# Nanobody design review: an archaeal VapC toxin

Target, an archaeal VapC family toxin of a type II toxin-antitoxin system: MRPRVFLDSNVFIYAFEDGDSNSRIIIDMLTAGEIEAVVSERVIREVMNYFRTVYGRDHSAFYRDYLLQSCAVVYSRDLRRTMASLRGAVKDKDLEQLAAARALSLRYLVSLDRHFEGFGEYITPRDFVGTLGLRPRQSDY

Starting nanobody, numbered sequentially along its chain: QVQLQESGGGLVQAGGSLRLSCAVSGISINKLIMYWYRQAPGKQRELVAIILSEFLPMYADSAKGRFTISRDNTKNTVYLQMDNLKPEDTAVYYCNAARRREQYWGQGTQVTVSS

The two are predicted to dock like this:
Amino acid sequence: MRPRVFLDSNVFIYAFEDGDSNSRIIIDMLTAGEIEAVVSERVIREVMNYFRTVYGRDHSAFYRDYLLQSCAVVYSRDLRRTMASLRGAVKDKDLEQLAAARALSLRYLVSLDRHFEGFGEYITPRDFVGTLGLRPRQSDY
Amino acid sequence: QVQLQESGGGLVQAGGSLRLSCAVSGISINKLIMYWYRQAPGKQRELVAIILSEFLPMYADSAKGRFTISRDNTKNTVYLQMDNLKPEDTAVYYCNAARRREQYWGQGTQVTVSS
Repeated sequence: MRPRVFLDSNVFIYAFEDGDSNSRIIIDMLTAGEIEAVVSERVIREVMNYFRTVYGRDHSAFYRDYLLQSCAVVYSRDLRRTMASLRGAVKDKDLEQLAAARALSLRYLVSLDRHFEGFGEYITPRDFVGTLGLRPRQSDY
Repeated sequence: QVQLQESGGGLVQAGGSLRLSCAVSGISINKLIMYWYRQAPGKQRELVAIILSEFLPMYADSAKGRFTISRDNTKNTVYLQMDNLKPEDTAVYYCNAARRREQYWGQGTQVTVSS
């Protein structure tokens, strides 16, 4: 069975910026169909904003299309009840990501954002690569 | 130190095909995201194709179904196969690489499609 995981925006950004990263291993597995990925609207916006700012609108449009082709998207309107139950327990900026993982009962939320460390779903890209039985790269990313 | 060198441009009749090559030195292409751009006379340079990983090429609408981006890691080279060429494909084609907020550009290769 293919693992189904939530991928935070920084996983995509580091995968595309650093070919030596553990995030690149994860994205390669996603594009090869070896894992299934879930993202939120916020993840899409953050990836688009990064690539628009650094490389321009054409890059932003391509990475938007990549995310829409490669990932299941969970929309904020479908998470309102779960987000309400988490409000106060996490920062507002982290609500959507954690709510998506909880609403879909995902074992893993893969992120480099340490604000998630207090939650059982949280896993770094490096540690997630290890759960797949692959050798992690020395990079933390 | 990273250098990109395009080749394979030329004159071709409408409906014809060309394969462009981008030879990369100074770094393994496995560490890069590789792009093809083109710039027609009097127009802004536009992105044509990206190869995000060995498994996922992506294309601008104008290129879909006619162009194929690929790579050969043993030759450290990226290709753009262009089929069913049209006069509006006439442009200078550039390869581009991006890594860690930096970009590298080739000098370009001219593609001319006559009707």

All structures and binding outcomes here are computed predictions, with no measured affinities behind them.

## CDR3 and the edge of CDR2

Round 1 tests Arg99→Lys in CDR3, which is predicted to impair binding severely. Arginine only grazes the target's Glu17, Asp20 and Tyr55, whereas lysine forms a salt bridge with Asp20. However, the binder's Arg101 loses its backbone hydrogen bond to target Tyr55, and binder Met58 leaves target Asp65. The new ion pair may come at the cost of the surrounding fit.

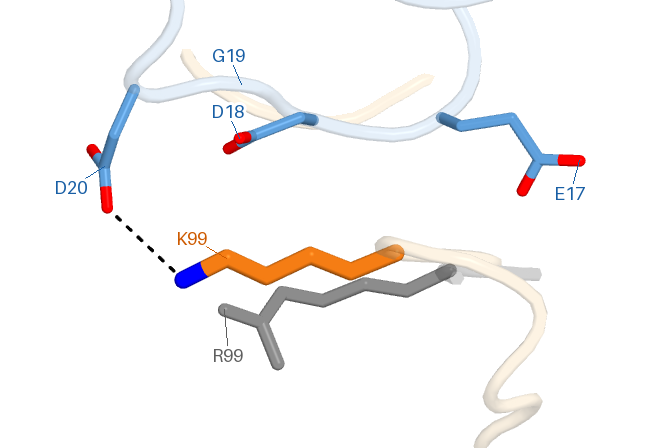
Arg99→Lys near target Glu17, Asp18, Gly19 and Asp20, with the old side chain gray, the new one orange and target residues blue. In every panel, a dashed line is a polar contact in that particular model; the text goes by what most predictions agree on, which may be fewer bonds.

In round 2, Phe55→Val in CDR2 leaves computed binding essentially unchanged. Phenylalanine rests against the target's Thr31 and Ala32, and valine keeps only Thr31, so the ring appears dispensable. The starting design remains the incumbent.

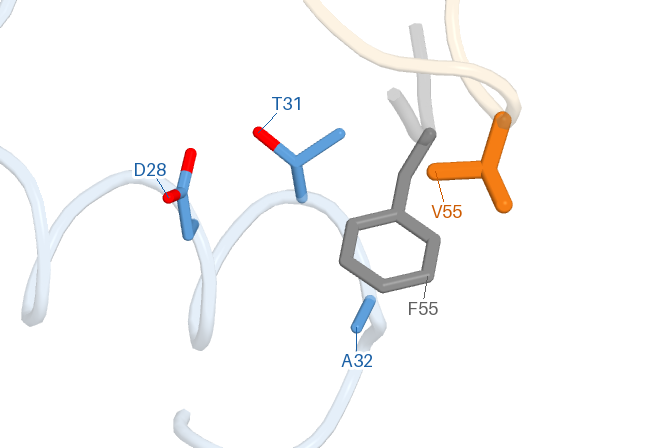
Phe55→Val beside target Asp28, Thr31 and Ala32.

Computed binding goes down sharply in round 3, with Ile33→Val + Arg100→Thr. In CDR1, valine still meets target Phe16. Threonine keeps the backbone-to-backbone hydrogen bond with target Glu17, but loses arginine's other bond to that residue and its salt bridge with Asp18. Binder Asn30, Leu52 and Met58 also shed contacts. Neither mutation can be blamed individually.

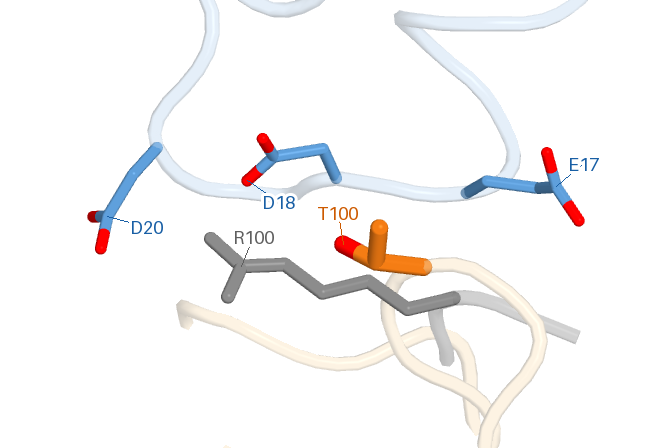
Arg100→Thr with target Glu17, Asp18 and Asp20.

## CDR1 and the target's Phe16 and Arg24

Round 4, Asn30→Ser, makes no real difference to predicted binding and is not kept. Both residues make a backbone hydrogen bond with target Arg24, an interaction that plausibly depends little on the side chain.

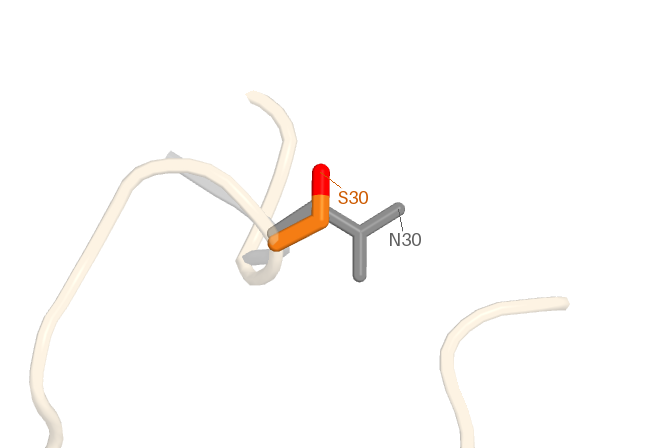
Asn30→Ser, with no target residue near enough to be drawn.

Ile33→Gly, in round 5, is predicted to improve binding and becomes the incumbent. Isoleucine lies against target Phe16, while glycine has no stable contact of its own. New hydrogen bonds appear around it: binder Lys31 to target Gly19 and binder Leu52 to target Arg24, both involving backbone, and binder Ser53 to target Asp28. Binder Asn30 loses its bond to Arg24, and Leu52 and Met58 give up some packing. Removing the side chain probably lets CDR1 and CDR2 settle more favorably against the target.

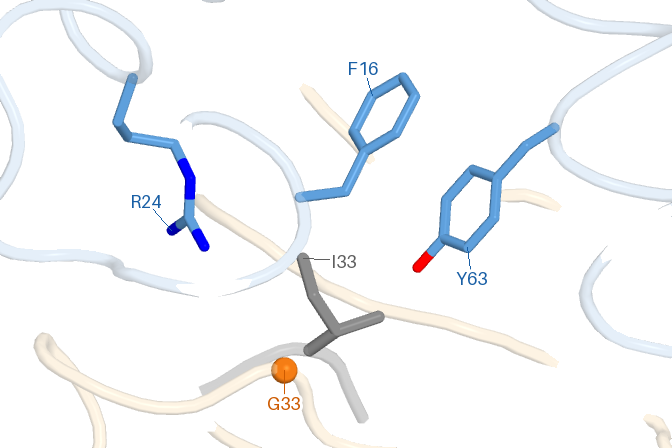
Ile33→Gly near target Phe16, Arg24 and Tyr63.

## CDR2 and the target's helical face

Round 6 brings Leu56→Val, and computed binding goes down. Leucine spans the target's Ile27, Thr31 and Tyr66, but valine reaches only Thr31. This largely nonpolar patch seems to need the longer side chain.

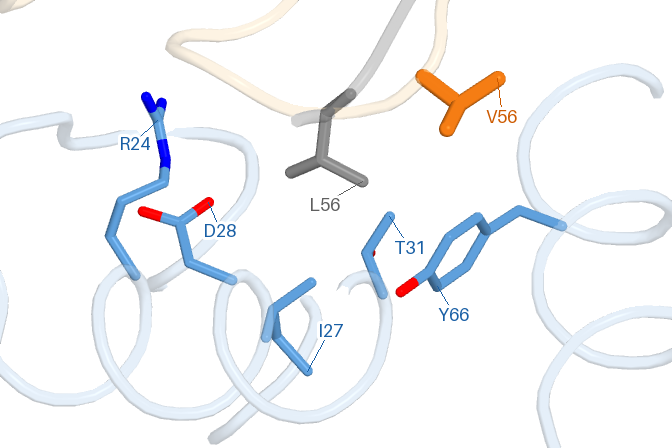
Leu56→Val among target Arg24, Ile27, Asp28, Thr31 and Tyr66.

Leu52→Arg + Phe55→Tyr, in round 7, is predicted to impair binding greatly. In the incumbent, Leu52 nestles against target Phe16 and Tyr63, and Phe55 touches target Asp28. The mutant cannot be placed on the target with confidence, so its contacts are unknown. A positive charge forced between aromatic rings and close to target Arg24 is a plausible cause, though the two mutations are not separated.

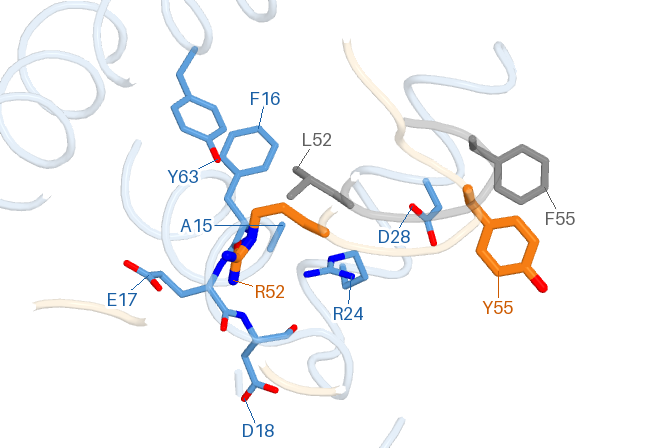
Leu52→Arg + Phe55→Tyr with target Ala15, Phe16, Glu17, Asp18, Arg24, Asp28 and Tyr63.

With Tyr59→Lys in round 8, computed binding goes down steeply. Both side chains merely brush target Phe62, and the only contact lost is between binder Met58 and target Tyr63. That hardly explains so large an effect, although the tyrosine might support the nanobody's own structure.

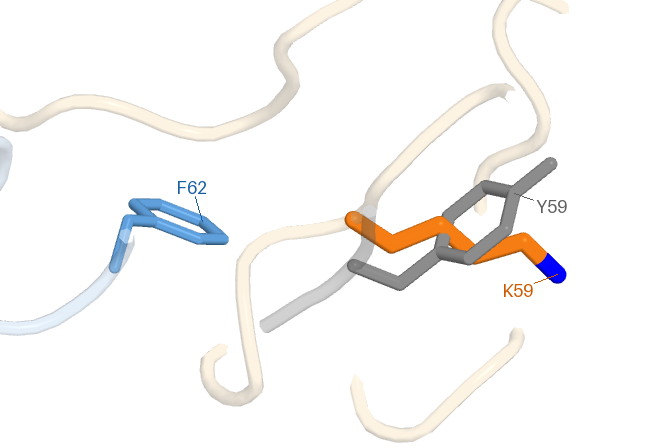
Tyr59→Lys beside target Phe62.

Round 9 pairs Asn30→Asp + Leu52→Val and is predicted to impair binding. Position 30 stays marginal, skimming target Gly19 and Arg24. Valine retains leucine's contacts and adds packing against Arg24. Elsewhere, binder Leu56 trades target Thr31 for Phe16, binder Met58 loses target Tyr66, and binder Arg100 loses a backbone hydrogen bond to target Glu17. These shifts may account for the decline, but cannot be assigned to either mutation.

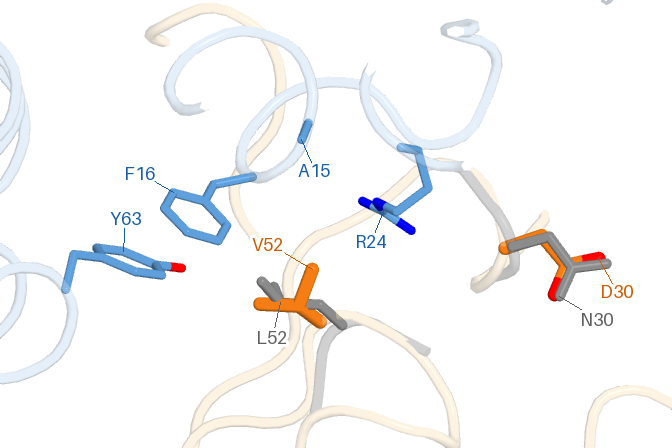
Asn30→Asp + Leu52→Val with target Ala15, Phe16, Arg24 and Tyr63.

For Met58→Phe, in round 10, computed binding goes down. Both residues contact the target's Phe62, Tyr63 and Tyr66, but the binder's framework Leu47 loses its backbone hydrogen bond to target Asp58. Flexible methionine may fit this aromatic cluster more easily than a rigid ring does. The Gly33 design remains the incumbent.

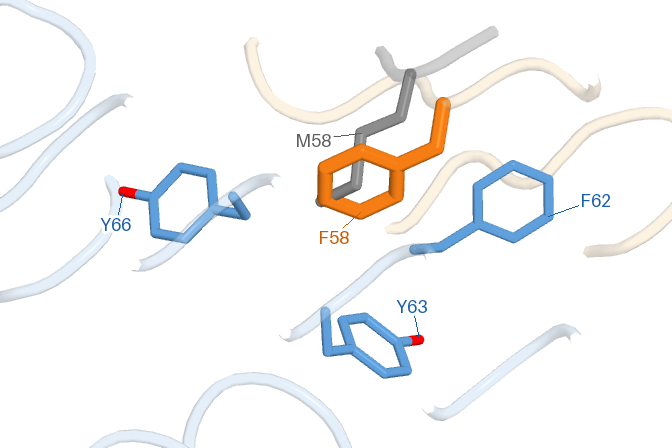
Met58→Phe against target Phe62, Tyr63 and Tyr66.

## The target's acidic loop and Tyr55

Round 11, Lys31→His in CDR1, is predicted to impair binding heavily. Lysine makes a salt bridge with target Asp20 and a backbone-to-backbone hydrogen bond with Gly19. Histidine, mostly uncharged at neutral pH, keeps neither, though it touches and hydrogen-bonds to Asp20. Binder Tyr35, Ala98 and Arg99 also lose their respective contacts with target Tyr63, Tyr55 and Asp18, and binder Asp61 comes close to the like-charged target Asp65. Lysine's charge and reach likely help seat the whole binder.

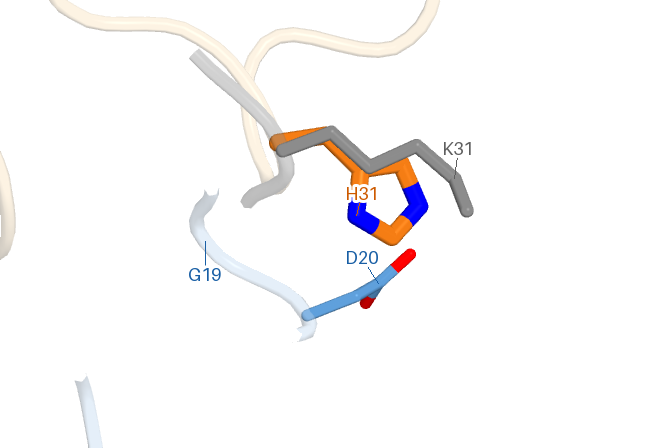
Lys31→His at target Gly19 and Asp20.

Ile50→Val + Arg101→Ile follows in round 12, with a large drop in computed binding. In CDR2, valine preserves the contact with target Phe62. Arg101 hydrogen-bonds to the target's Glu17, Tyr50 and Tyr55 and lies against Tyr50 and Val54, whereas isoleucine makes no lasting contact. Neighboring binder Arg100 and Gln103 lose contacts too. Losing this network is the likelier cause, although neither mutation is tested alone.

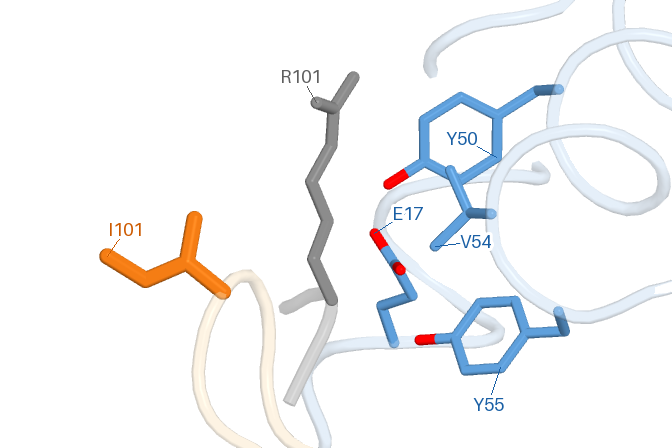
Arg101→Ile with target Glu17, Tyr50, Val54 and Tyr55.

In round 13, Glu102→Asn leaves predicted binding about level, and the incumbent stays. Glutamate just skirts target Tyr55, and asparagine has no persistent contact, suggesting a peripheral position. Binder Arg100 loses a backbone hydrogen bond to target Glu17 without an evident net cost.

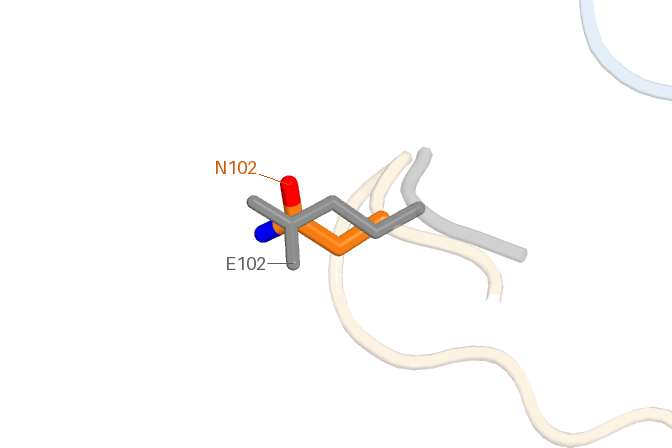
Glu102→Asn, with no target residue close enough to appear.

Computed binding goes up with Arg100→Leu in round 14, making it the new incumbent. Arginine's salt bridge with target Asp18 and its contact with Tyr141 disappear. Leucine instead packs against target Tyr14 and Asp18 while preserving the backbone hydrogen bonds to Glu17. The gain comes even though binder Arg71 now approaches the like-charged target Arg24. Nonpolar packing here appears to be worth more than the ion pair.

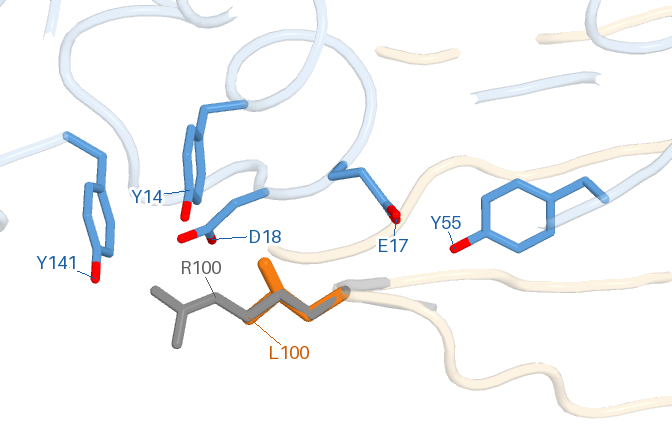
Arg100→Leu among target Tyr14, Glu17, Asp18, Tyr55 and Tyr141.

## CDR2 beside the target's Asp28 and Thr31

Round 15, Phe55→Val + Pro57→Lys, is predicted to improve binding, and both mutations carry forward. In the incumbent, phenylalanine only glances off target Asp28 and Thr31, while valine sits against both. Neither proline nor lysine holds a target contact. Binder Leu56 gains target Phe16, binder Ala60 leaves target Phe62, and the close approach of Arg71 to target Arg24 is relieved. Replacing proline may free the loop to adjust. However, valine was tested alone only on the starting design, so credit belongs to the pair.

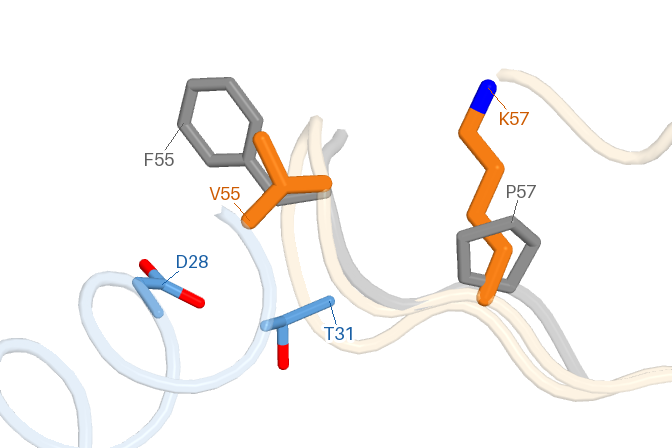
Phe55→Val + Pro57→Lys near target Asp28 and Thr31.

## The whole interface

The best design carries Ile33→Gly + Phe55→Val + Pro57→Lys + Arg100→Leu. It is predicted to bind far better than the starting nanobody, and its interface is modelled with confidence.

Final sequence: QVQLQESGGGLVQAGGSLRLSCAVSGISINKLGMYWYRQAPGKQRELVAIILSEVLKMYADSAKGRFTISRDNTKNTVYLQMDNLKPEDTAVYYCNAARLREQYWGQGTQVTVSS

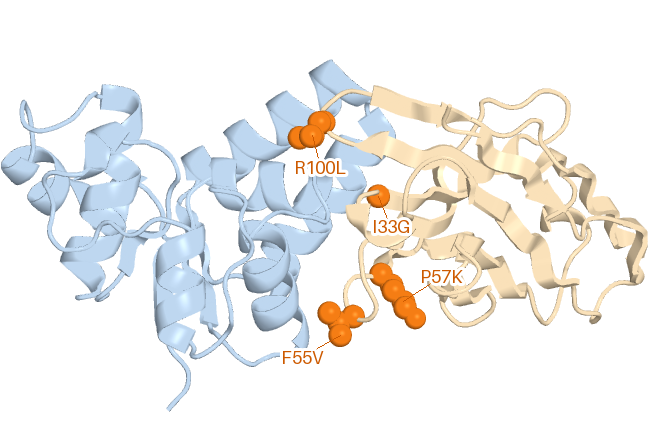
The final complex, with the target pale blue, the binder pale orange and side chains that differ from the start as orange spheres.

## What this target wants

At the target's acidic loop, the predictions favor binder Lys31 and Arg99, which form salt bridges with Asp20 and, for Arg99, Asp18. Binder position 100 does better with leucine, which packs against target Tyr14 and keeps the backbone bonds to Glu17. Binder Arg101 ties Glu17 to the target's Tyr50 and Tyr55 and is worth preserving.

On the helical face, they favor aliphatic side chains with enough reach: binder Leu52, Leu56 and Met58 against the target's Phe16, Ile27, Phe62, Tyr63 and Tyr66. Glycine at binder position 33 seems to make room for hydrogen bonds from neighboring residues, and Val55 with Lys57 suits the edge of CDR2. Binder Tyr35, Tyr37 and Leu47 cover target His59 but were never varied.

The predictions argue against shortening Leu56, placing phenylalanine at 58, or making the seemingly mild swaps Lys31→His and Arg99→Lys. Charge at binder position 52 is suspect, and binder Tyr59 is best retained despite its slight contact. Ser30 and Asn102 in the binder are tolerated but bring no predicted gain.